# Mutating a nanobody against a dienelactone hydrolase domain-containing protein

The target was a dienelactone hydrolase domain-containing protein from Eumetazoa.

Target sequence: MVGVTGFGMGGALSLAAGALLQDGVDAIAPFYGIPDEKLCNVSTIKCPVQCHFGALDDMVGFSSRKDAEKLEEKLKAGKVDYEMNIYDGAAHAFTNGIGPNYNTDSCHLALERLFTFMNKSLVE

Starting nanobody, numbered sequentially along the chain: EVQLVESGGGQVETGGSLRLSCQASGSGFSEYNLAWFRQRPGKEREFVATIYAINYLPTYGSSVKGRFTISRDNAKSTVYLQMNSLKPEDTAVYYCYADSPFFESWGQGTQVTVSS

Structure prediction before any mutation:
């Protein structure tokens, strides 16, 4: 079984992998990145998706709160098994420990959720 | 960590063109996902264009589609933004952005000013 996670543009690509390689991906956990509609249709994803976004993310058109809400609407419309986590106080790239937006509490919580999700989705 | 240095900004009249460059230091450029973002006066930073490492597929924000072109030259460790048919609304600081599964990096930005 194969799980895919990624951060920023890696997050966007993790969703694209789920949509384009359906049989090859068994769980997806994108962090603060959403693929362009021309690249793929996220509503076609067949595996579980655990999303992670910062409530203060200001990258409009890519990973802002409004963009995450639009992503959730598409996942809902496709009846995708998804979980949407939006972290109060966290901005874009909140898991990057050397970046200006690192948020220790949100990062630790998100990584705990990621580990639990992947263990459940890839072992069961 | 990779350092990103933008160049090519400046003043241009409406309808004009500029080409932005962003050179990366360090190794592994061919594995980076690359993007341009901009911050217009008084606005949040917004997506302009991206070019993915996996298939080099370019994507664009709706306000620049058809006018801007992103490209990459892995041999020169450089990503470009060709900006044509410039409008006053394109006035912004333009930022180069690179990431991989393990790091994300931003340039310091280059100012583009489009005069009426």
């Amino acid at each position: 079984m194969v799980g895919v996670t990624g951060f920023g543009m890696g997050g966007a690509l993790s969703l694209a992998a789920g949509a384009l390689l359906q049989d090859g991906v068994d769980a997806i956990a994108p962090f603060y990145g959403i693929p362009d509609e021309k690249l793929c249709n996220v509503s076609t994803i067949k595996c579980p998706v655990q999303c992670h976004f910062g409530a203060l993310d200001d990258m409009v058109g890519f990973s802002s709160r409004k963009d995450a809400e639009k992503l959730e609407e598409k996942l809902k419309a496709g009846k995708v098994d998804y979980e949407m986590n939006i972290y109060d106080g966290a901005a874009h790239a909140f898991t990057n420990g050397i970046g200006p937006n690192y948020n220790t509490d949100s990062c630790h919580l998100a990584l705990e959720r990621l580990f639990t999700f992947m263990n459940k989705s890839l072992v069961e | 960590e990779v350092q990103l240095v933008e160049s090519g900004g400046g003043q241009v009249e409406t309808g004009g063109s500029l080409r932005l460059s962003c050179q990366a230091s360090g190794s592994g450029f061919s594995e980076y996902n690359l993007a341009w973002f901009r911050q217009r006066p008084g606005k949040e930073r917004e997506f302009v264009a991206t070019i993915y490492a996996i298939n080099y597929l370019p994507t664009y924000g709706s306000s620049v589609k058809g006018r801007f072109t992103i490209s990459r030259d892995n041999a020169k460790s450089t990503v470009y933004l060709q900006m044509n048919s410039l409008k006053p609304e394109d006035t912004a600081v333009y930022y180069c952005y690179a990431d991989s599964p393990f790091f994300e990096s931003w340039g310091q930005g280059t100012q583009v000013t489009v005069s009426s």

All structures and binding outcomes here were predicted by computation, and none came from an assay.

## N33D, L34M and N55L

Together, N33D, L34M and N55L were likely a setback. In the binder's CDR1, N33 had rested against target M9 and L34 had grazed it, while N55 in CDR2 had no lasting partner. The mutant could not be placed reliably. A charge beside a nonpolar methionine may have been costly, but the starting design stayed the lead with no single mutation clearly at fault.

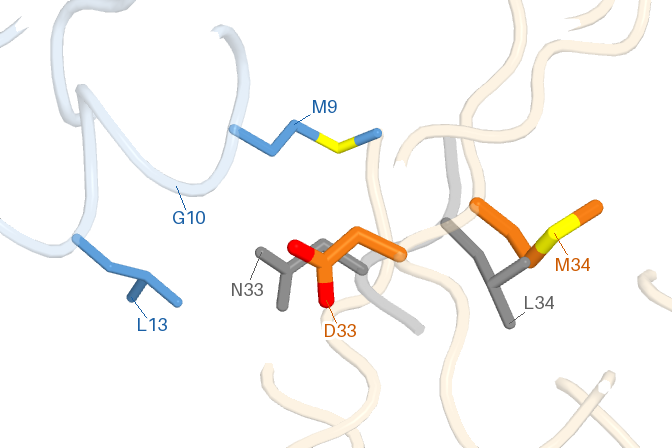
N33D and L34M near target M9, G10 and L13, with old side chains gray, new ones orange and target residues blue. Here and below, any dashes link polar atoms that lie close in one sampled model; the text follows the consensus of the predictions, so the two can differ.

## S100R and P101D

All told, the S100R and P101D mutant was predicted to bind more strongly. Neither CDR3 position had made a steady contact, and afterwards only D101 brushed target F7. The gains lay elsewhere: binder T50 met target M9, F102 met target F7, and F103 met target I98. Removing the proline may have let the loop settle differently. This mutant became the current lead.

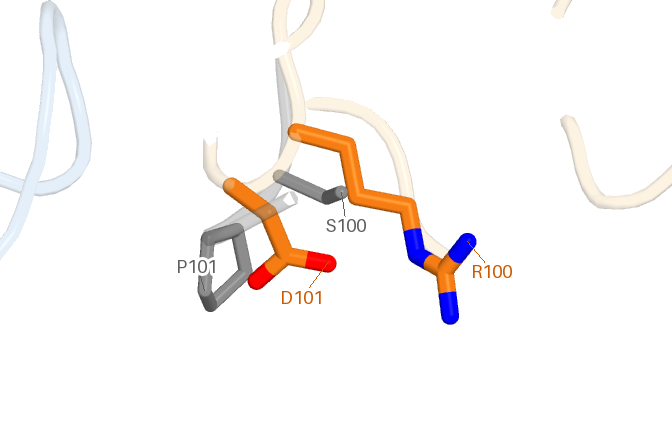
S100R and P101D, with no target residue near enough to be drawn.

## N33Y and A35I

With N33Y and A35I, the binder's modelled hold loosened sharply. Both CDR1 positions had bordered target M9, and enlarging them left no dependable pose. The added bulk probably crowded the methionine. The pair was dropped.

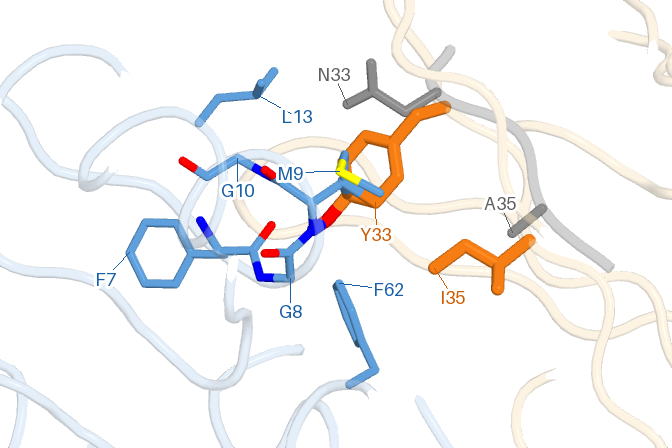
N33Y and A35I near target F7, G8, M9, G10, L13 and F62.

## F102Y and E104P

When the binder took on F102Y and E104P, its predicted engagement was impaired. In CDR3, Y102 still lay against target F7, and P104 kept the contact with target A93 while adding N96. Binder A35 gained target M9 and R45 gained target M59, but T50 lost M9 and Y97 lost M59. This reshuffling did not clearly explain the decline, and the lead stood.

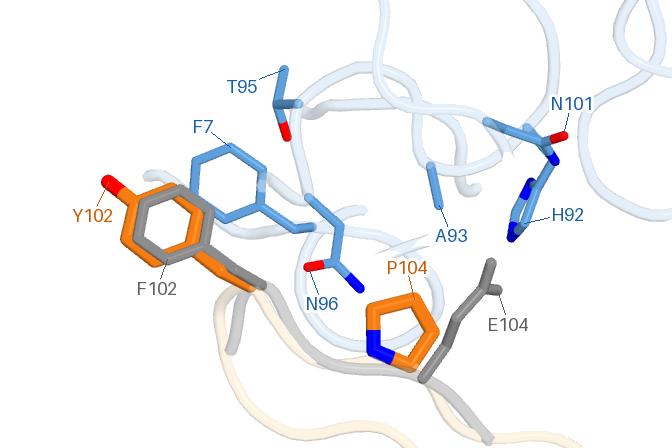
F102Y and E104P near target F7, H92, A93, T95, N96 and N101.

## N33L and L57K

N33L with L57K was likely a step backward. The nanobody adopted a different pose, in which position 33 left target M9 for M59 and F62. In CDR2, position 57 traded a faint contact with target L39 for one with D36. Although lysine could complement that acid, the new arrangement did not displace the lead.

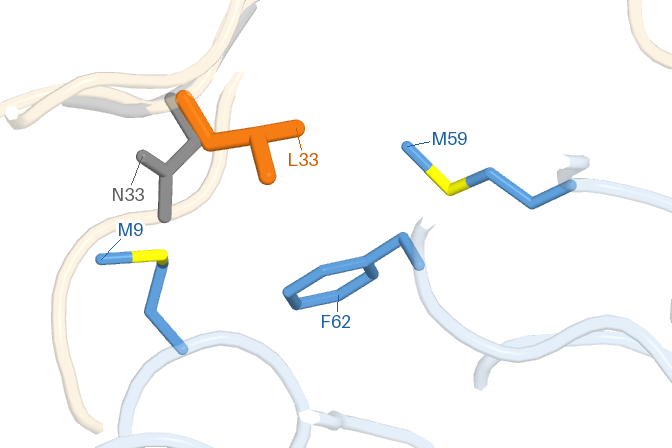
N33L near target M9, M59 and F62, with the old binder laid onto the new pose.

## L57K and D99E

The L57K and D99E mutant was expected to bind far more weakly. Binder L57 had only skimmed target L39, but D99 in CDR3 had both touched target M9 and hydrogen-bonded to its backbone. No convincing pose remained, which cast suspicion on the more involved position, 99. Neither mutation was kept.

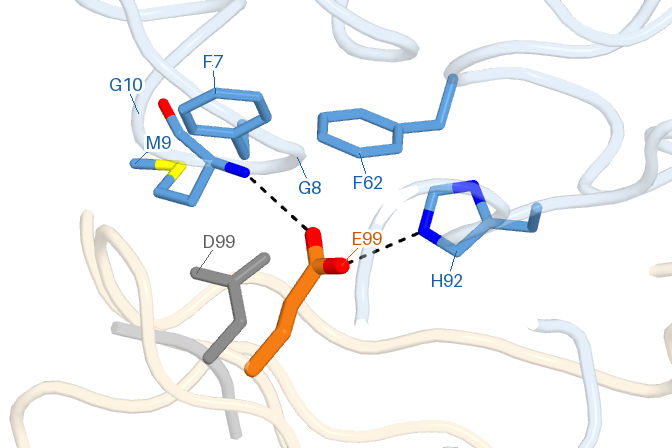
D99E near target F7, G8, M9, G10, F62 and H92.

## L57V and F102L

With L57V and F102L, the computed hold was essentially unchanged. The shorter V57 lost the light touch on target L39, L102 maintained the contact with target F7, and binder I54 picked up target L13. Position 102 apparently did not need an aromatic ring. The current lead was retained.

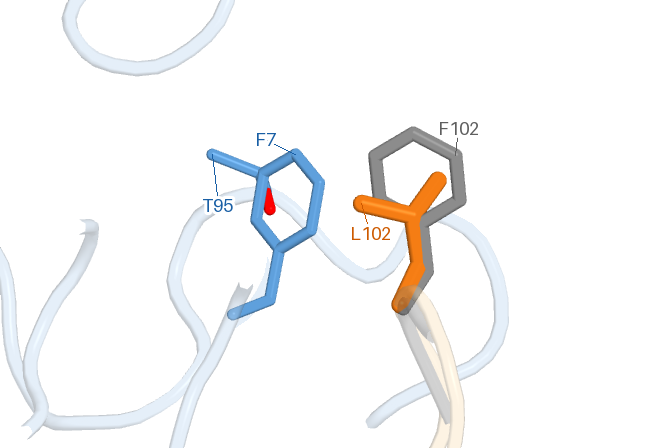
F102L near target F7 and T95.

## D99E

When the binder took on D99E alone, its predicted engagement was severely impaired. Glutamate kept the charge and added just one methylene, yet the model could no longer settle on a pose. The hydrogen bond to the backbone of target M9 probably depended on aspartate's exact reach. This mutation could also account for the result with L57K and D99E, and D99 stayed.

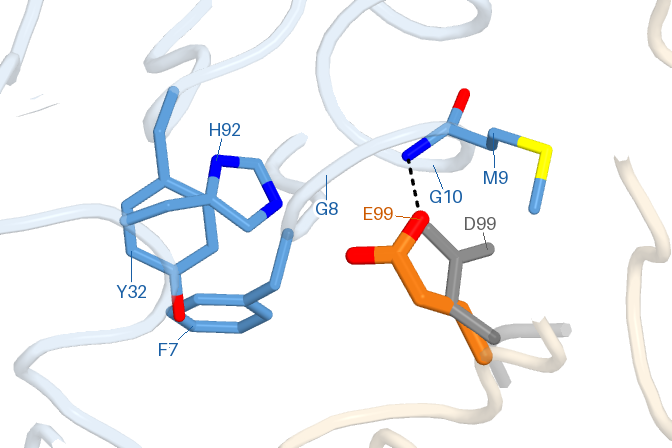
D99E near target F7, G8, M9, G10, Y32 and H92.

## A35V and Y52F

A35V with Y52F was likely a major setback. Binder A35 had sat at the edge of target M9, while Y52 in CDR2 had covered target M9, L13 and L39. The mutant's placement was uncertain. As with A35I, a branched side chain at 35 may not have fitted, though the missing tyrosine hydroxyl could also have mattered. The lead did not change.

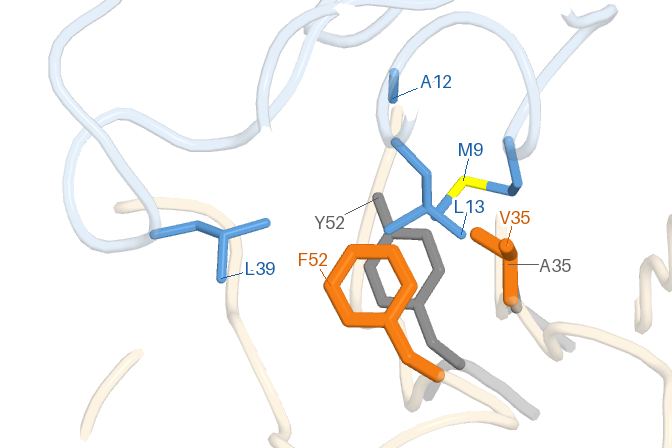
A35V and Y52F near target M9, A12, L13 and L39.

## E104D

The E104D mutant was predicted to bind the target more strongly. Binder E104 had leaned on target A93, whereas D104 formed a hydrogen bond with target N96. Binder A35 also drew against target M9. The shorter side chain plausibly put its carboxylate where the asparagine could use it, and this became the current lead.

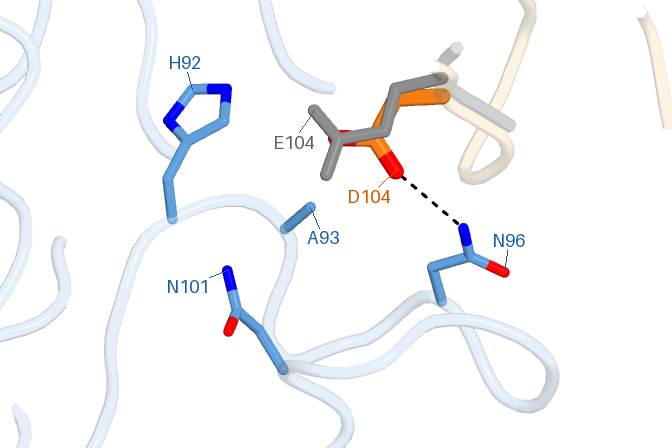
E104D near target H92, A93, N96 and N101.

## N33Y, L34F and D99Q

With N33Y, L34F and D99Q, the modelled hold loosened greatly. All three binder positions had adjoined target M9, all three grew, and no trustworthy pose emerged. Glutamine, about as long as glutamate, may likewise have missed the backbone hydrogen bond made by D99. The mutations were discarded.

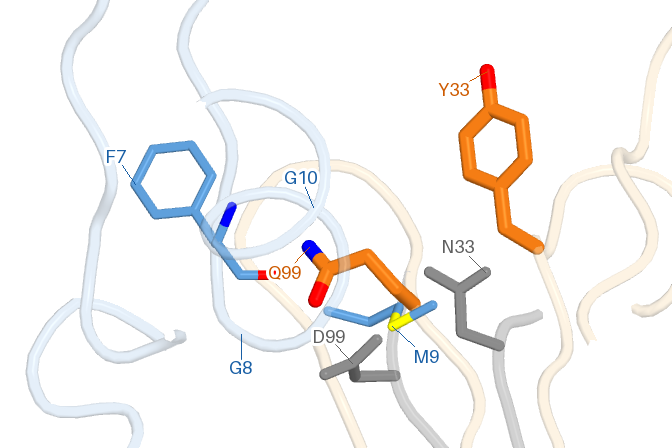
N33Y and D99Q near target F7, G8, M9 and G10.

## L34V and F102I

Once the binder took on L34V and F102I, its predicted engagement was enhanced. V34 grazed target M9 just as leucine had, while I102 kept target F7 and also reached N96. A compact, branched side chain may have suited that spot, although a contribution from V34 could not be excluded. Both mutations entered the current lead.

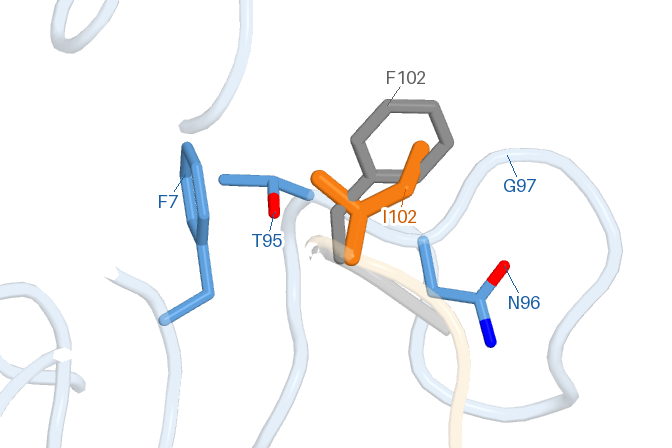
F102I near target F7, T95, N96 and G97.

## Y52E and Y97F

Y52E with Y97F was likely a heavy loss. Binder Y52 had lain over target M9 and L13, and Y97 in CDR3 had contacted target M9 and M59 while hydrogen-bonding to H92. One mutation put a charge on a nonpolar patch, and the other removed a bonding hydroxyl. Either might explain why the pose became unreliable, and both tyrosines stayed.

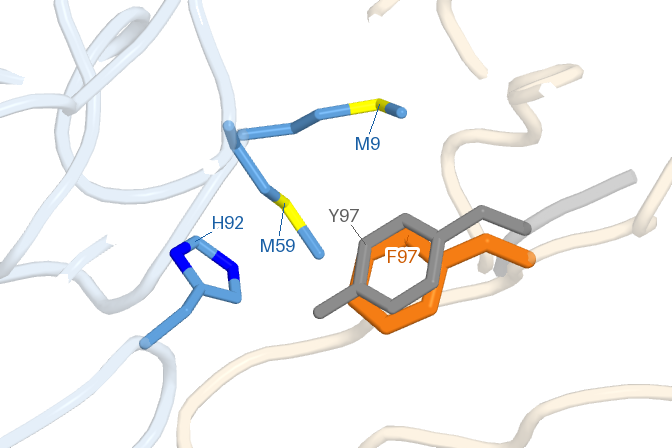
Y97F near target M9, M59 and H92.

## Y52F and Y56G

All told, the Y52F and Y56G mutant was expected to bind more weakly. F52 kept target M9 and L13 and added L39, while position 56 in CDR2 had no steady contact before or after. The contacts did not explain the decline, and the lead was unchanged. Still, Y52F allowed a pose here, hinting that A35V had been the more disruptive of the earlier pair.

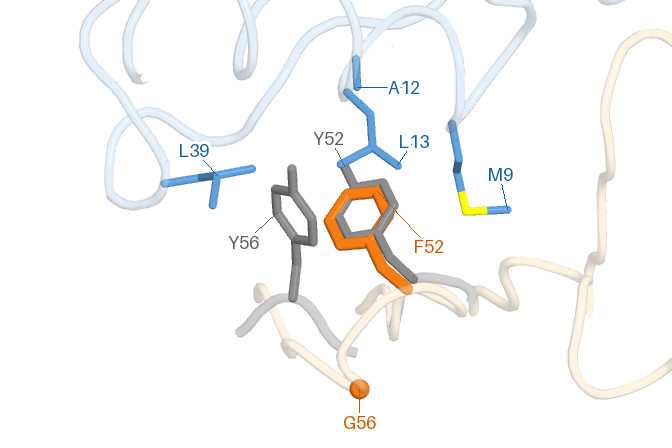
Y52F and Y56G near target M9, A12, L13 and L39.

## T50Y and Y97S

With T50Y and Y97S, the computed hold slackened drastically. Binder T50 in CDR2 had touched target M9, where tyrosine was perhaps too large. Serine at 97 lacked the ring that had met target M9 and M59, and was probably too short to reach H92. The complex was left poorly defined, and the pair was set aside.

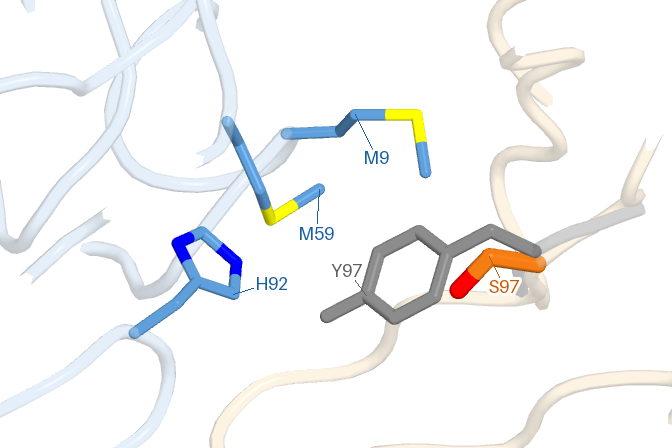
Y97S near target M9, M59 and H92, with the mutant laid onto the earlier design's pose.

## I102W, F103L and D104Q

When the binder took on I102W, F103L and D104Q, its predicted engagement was badly impaired. W102 kept target F7 but lost N96, and L103 stayed on target I98. Q104 still hydrogen-bonded to target N96 and also touched A93. So many contacts survived that they hardly explained the size of the drop, though tryptophan's bulk or the lost charge may have contributed. The lead stood.

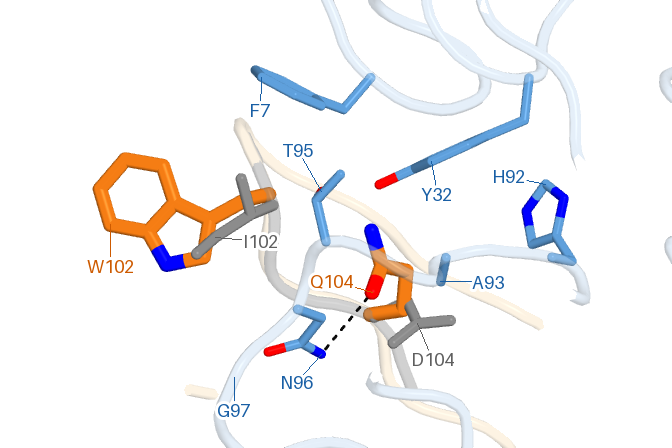
I102W and D104Q near target F7, Y32, H92, A93, T95, N96 and G97.

## Y97F and D99Y

Y97F with D99Y was likely a serious setback. These mutations removed the binder groups that had hydrogen-bonded to target H92 and to the M9 backbone, and put a large ring where aspartate had fitted. No credible pose was found, so neither was carried forward.

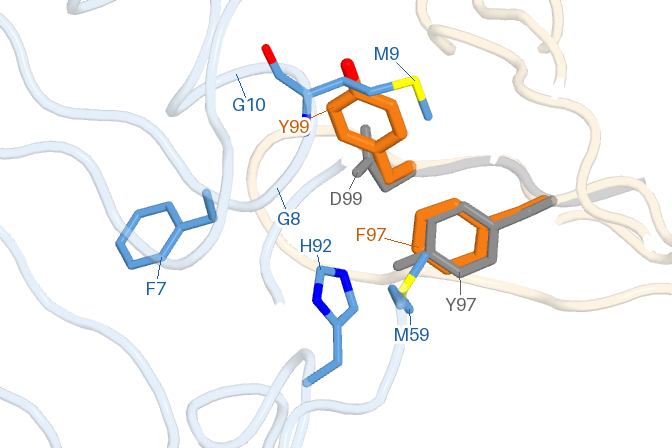
Y97F and D99Y near target F7, G8, M9, G10, M59 and H92, with the mutant laid onto the earlier design's pose.

## Y56G and F103L

The Y56G and F103L mutant was predicted to bind about as well as the current lead, which stayed in place. Binder position 56 again had no lasting partner, and L103 replaced phenylalanine against target I98. Both mutations seemed tolerated, shifting suspicion for earlier declines toward Y52F and toward I102W or D104Q.

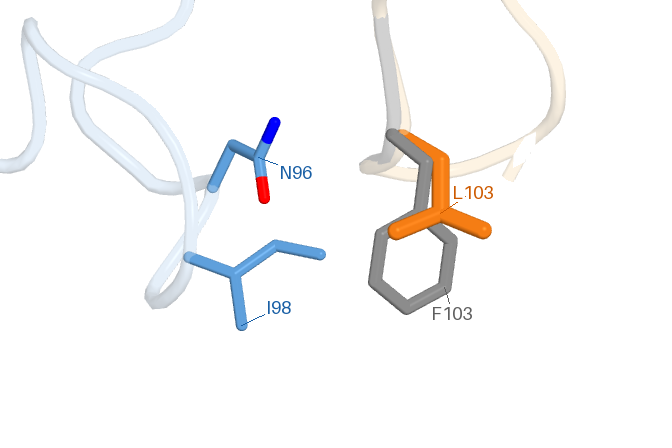
F103L near target N96 and I98.

## N33H, P58T and F103L

With N33H, P58T and F103L, the modelled hold tightened. H33 rested on target M9 as asparagine had, L103 kept target I98, and position 58 in CDR2 stayed free of steady contacts. Histidine may have covered the methionine better, or removing the proline may have relaxed CDR2, but the contacts did not single out a cause. All three were carried forward.

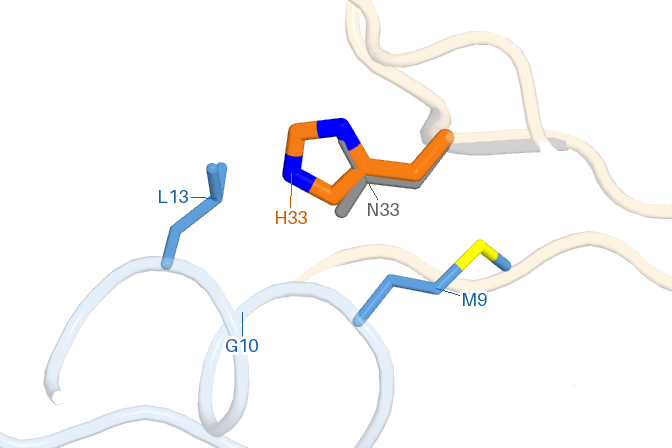
N33H near target M9, G10 and L13.

## The final design and the target's preferences

That mutant was the best overall, with a confidently modelled interface and predicted binding far stronger than at the start. It carried N33H, L34V, P58T, S100R, P101D, F102I, F103L and E104D.

Final sequence: EVQLVESGGGQVETGGSLRLSCQASGSGFSEYHVAWFRQRPGKEREFVATIYAINYLTTYGSSVKGRFTISRDNAKSTVYLQMNSLKPEDTAVYYCYADRDILDSWGQGTQVTVSS

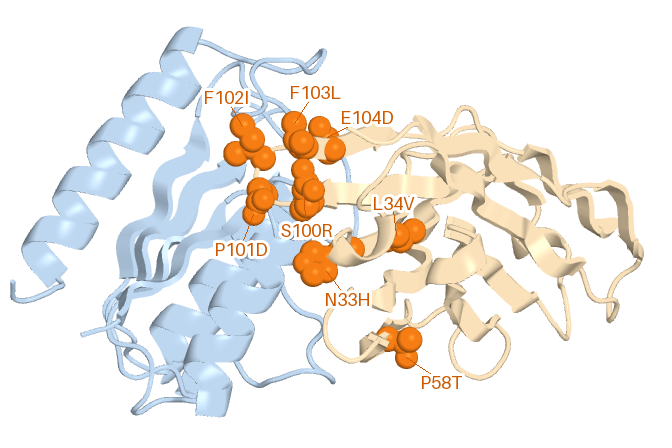
The whole final complex, with the target pale blue, the binder pale orange and side chains that differ from the start as orange spheres.

The predictions favored a close fit around target M9, supplied by binder H33, A35, T50, Y52, Y97 and D99. The clearest requirement was aspartate at 99, bonding to the M9 backbone. They also favored small residues at 35 and 50 and tyrosines at 52 and 97, the latter reaching target H92, although these positions were only changed alongside others.

Further along CDR3, the predictions favored medium-sized nonpolar residues at 102 and 103, against target F7 and I98, and aspartate at 104 to bond with target N96. The framework, never mutated, held target M59 to F62 through binder F37, E44, R45, F47 and W106, with R45 and F47 pairing backbone to backbone with target V60.

The changes to avoid, on these predictions, were a longer side chain at 99, tyrosine at 33, branched residues at 35, loss of either tyrosine at 52 or 97, and larger residues at 102 and 104 together.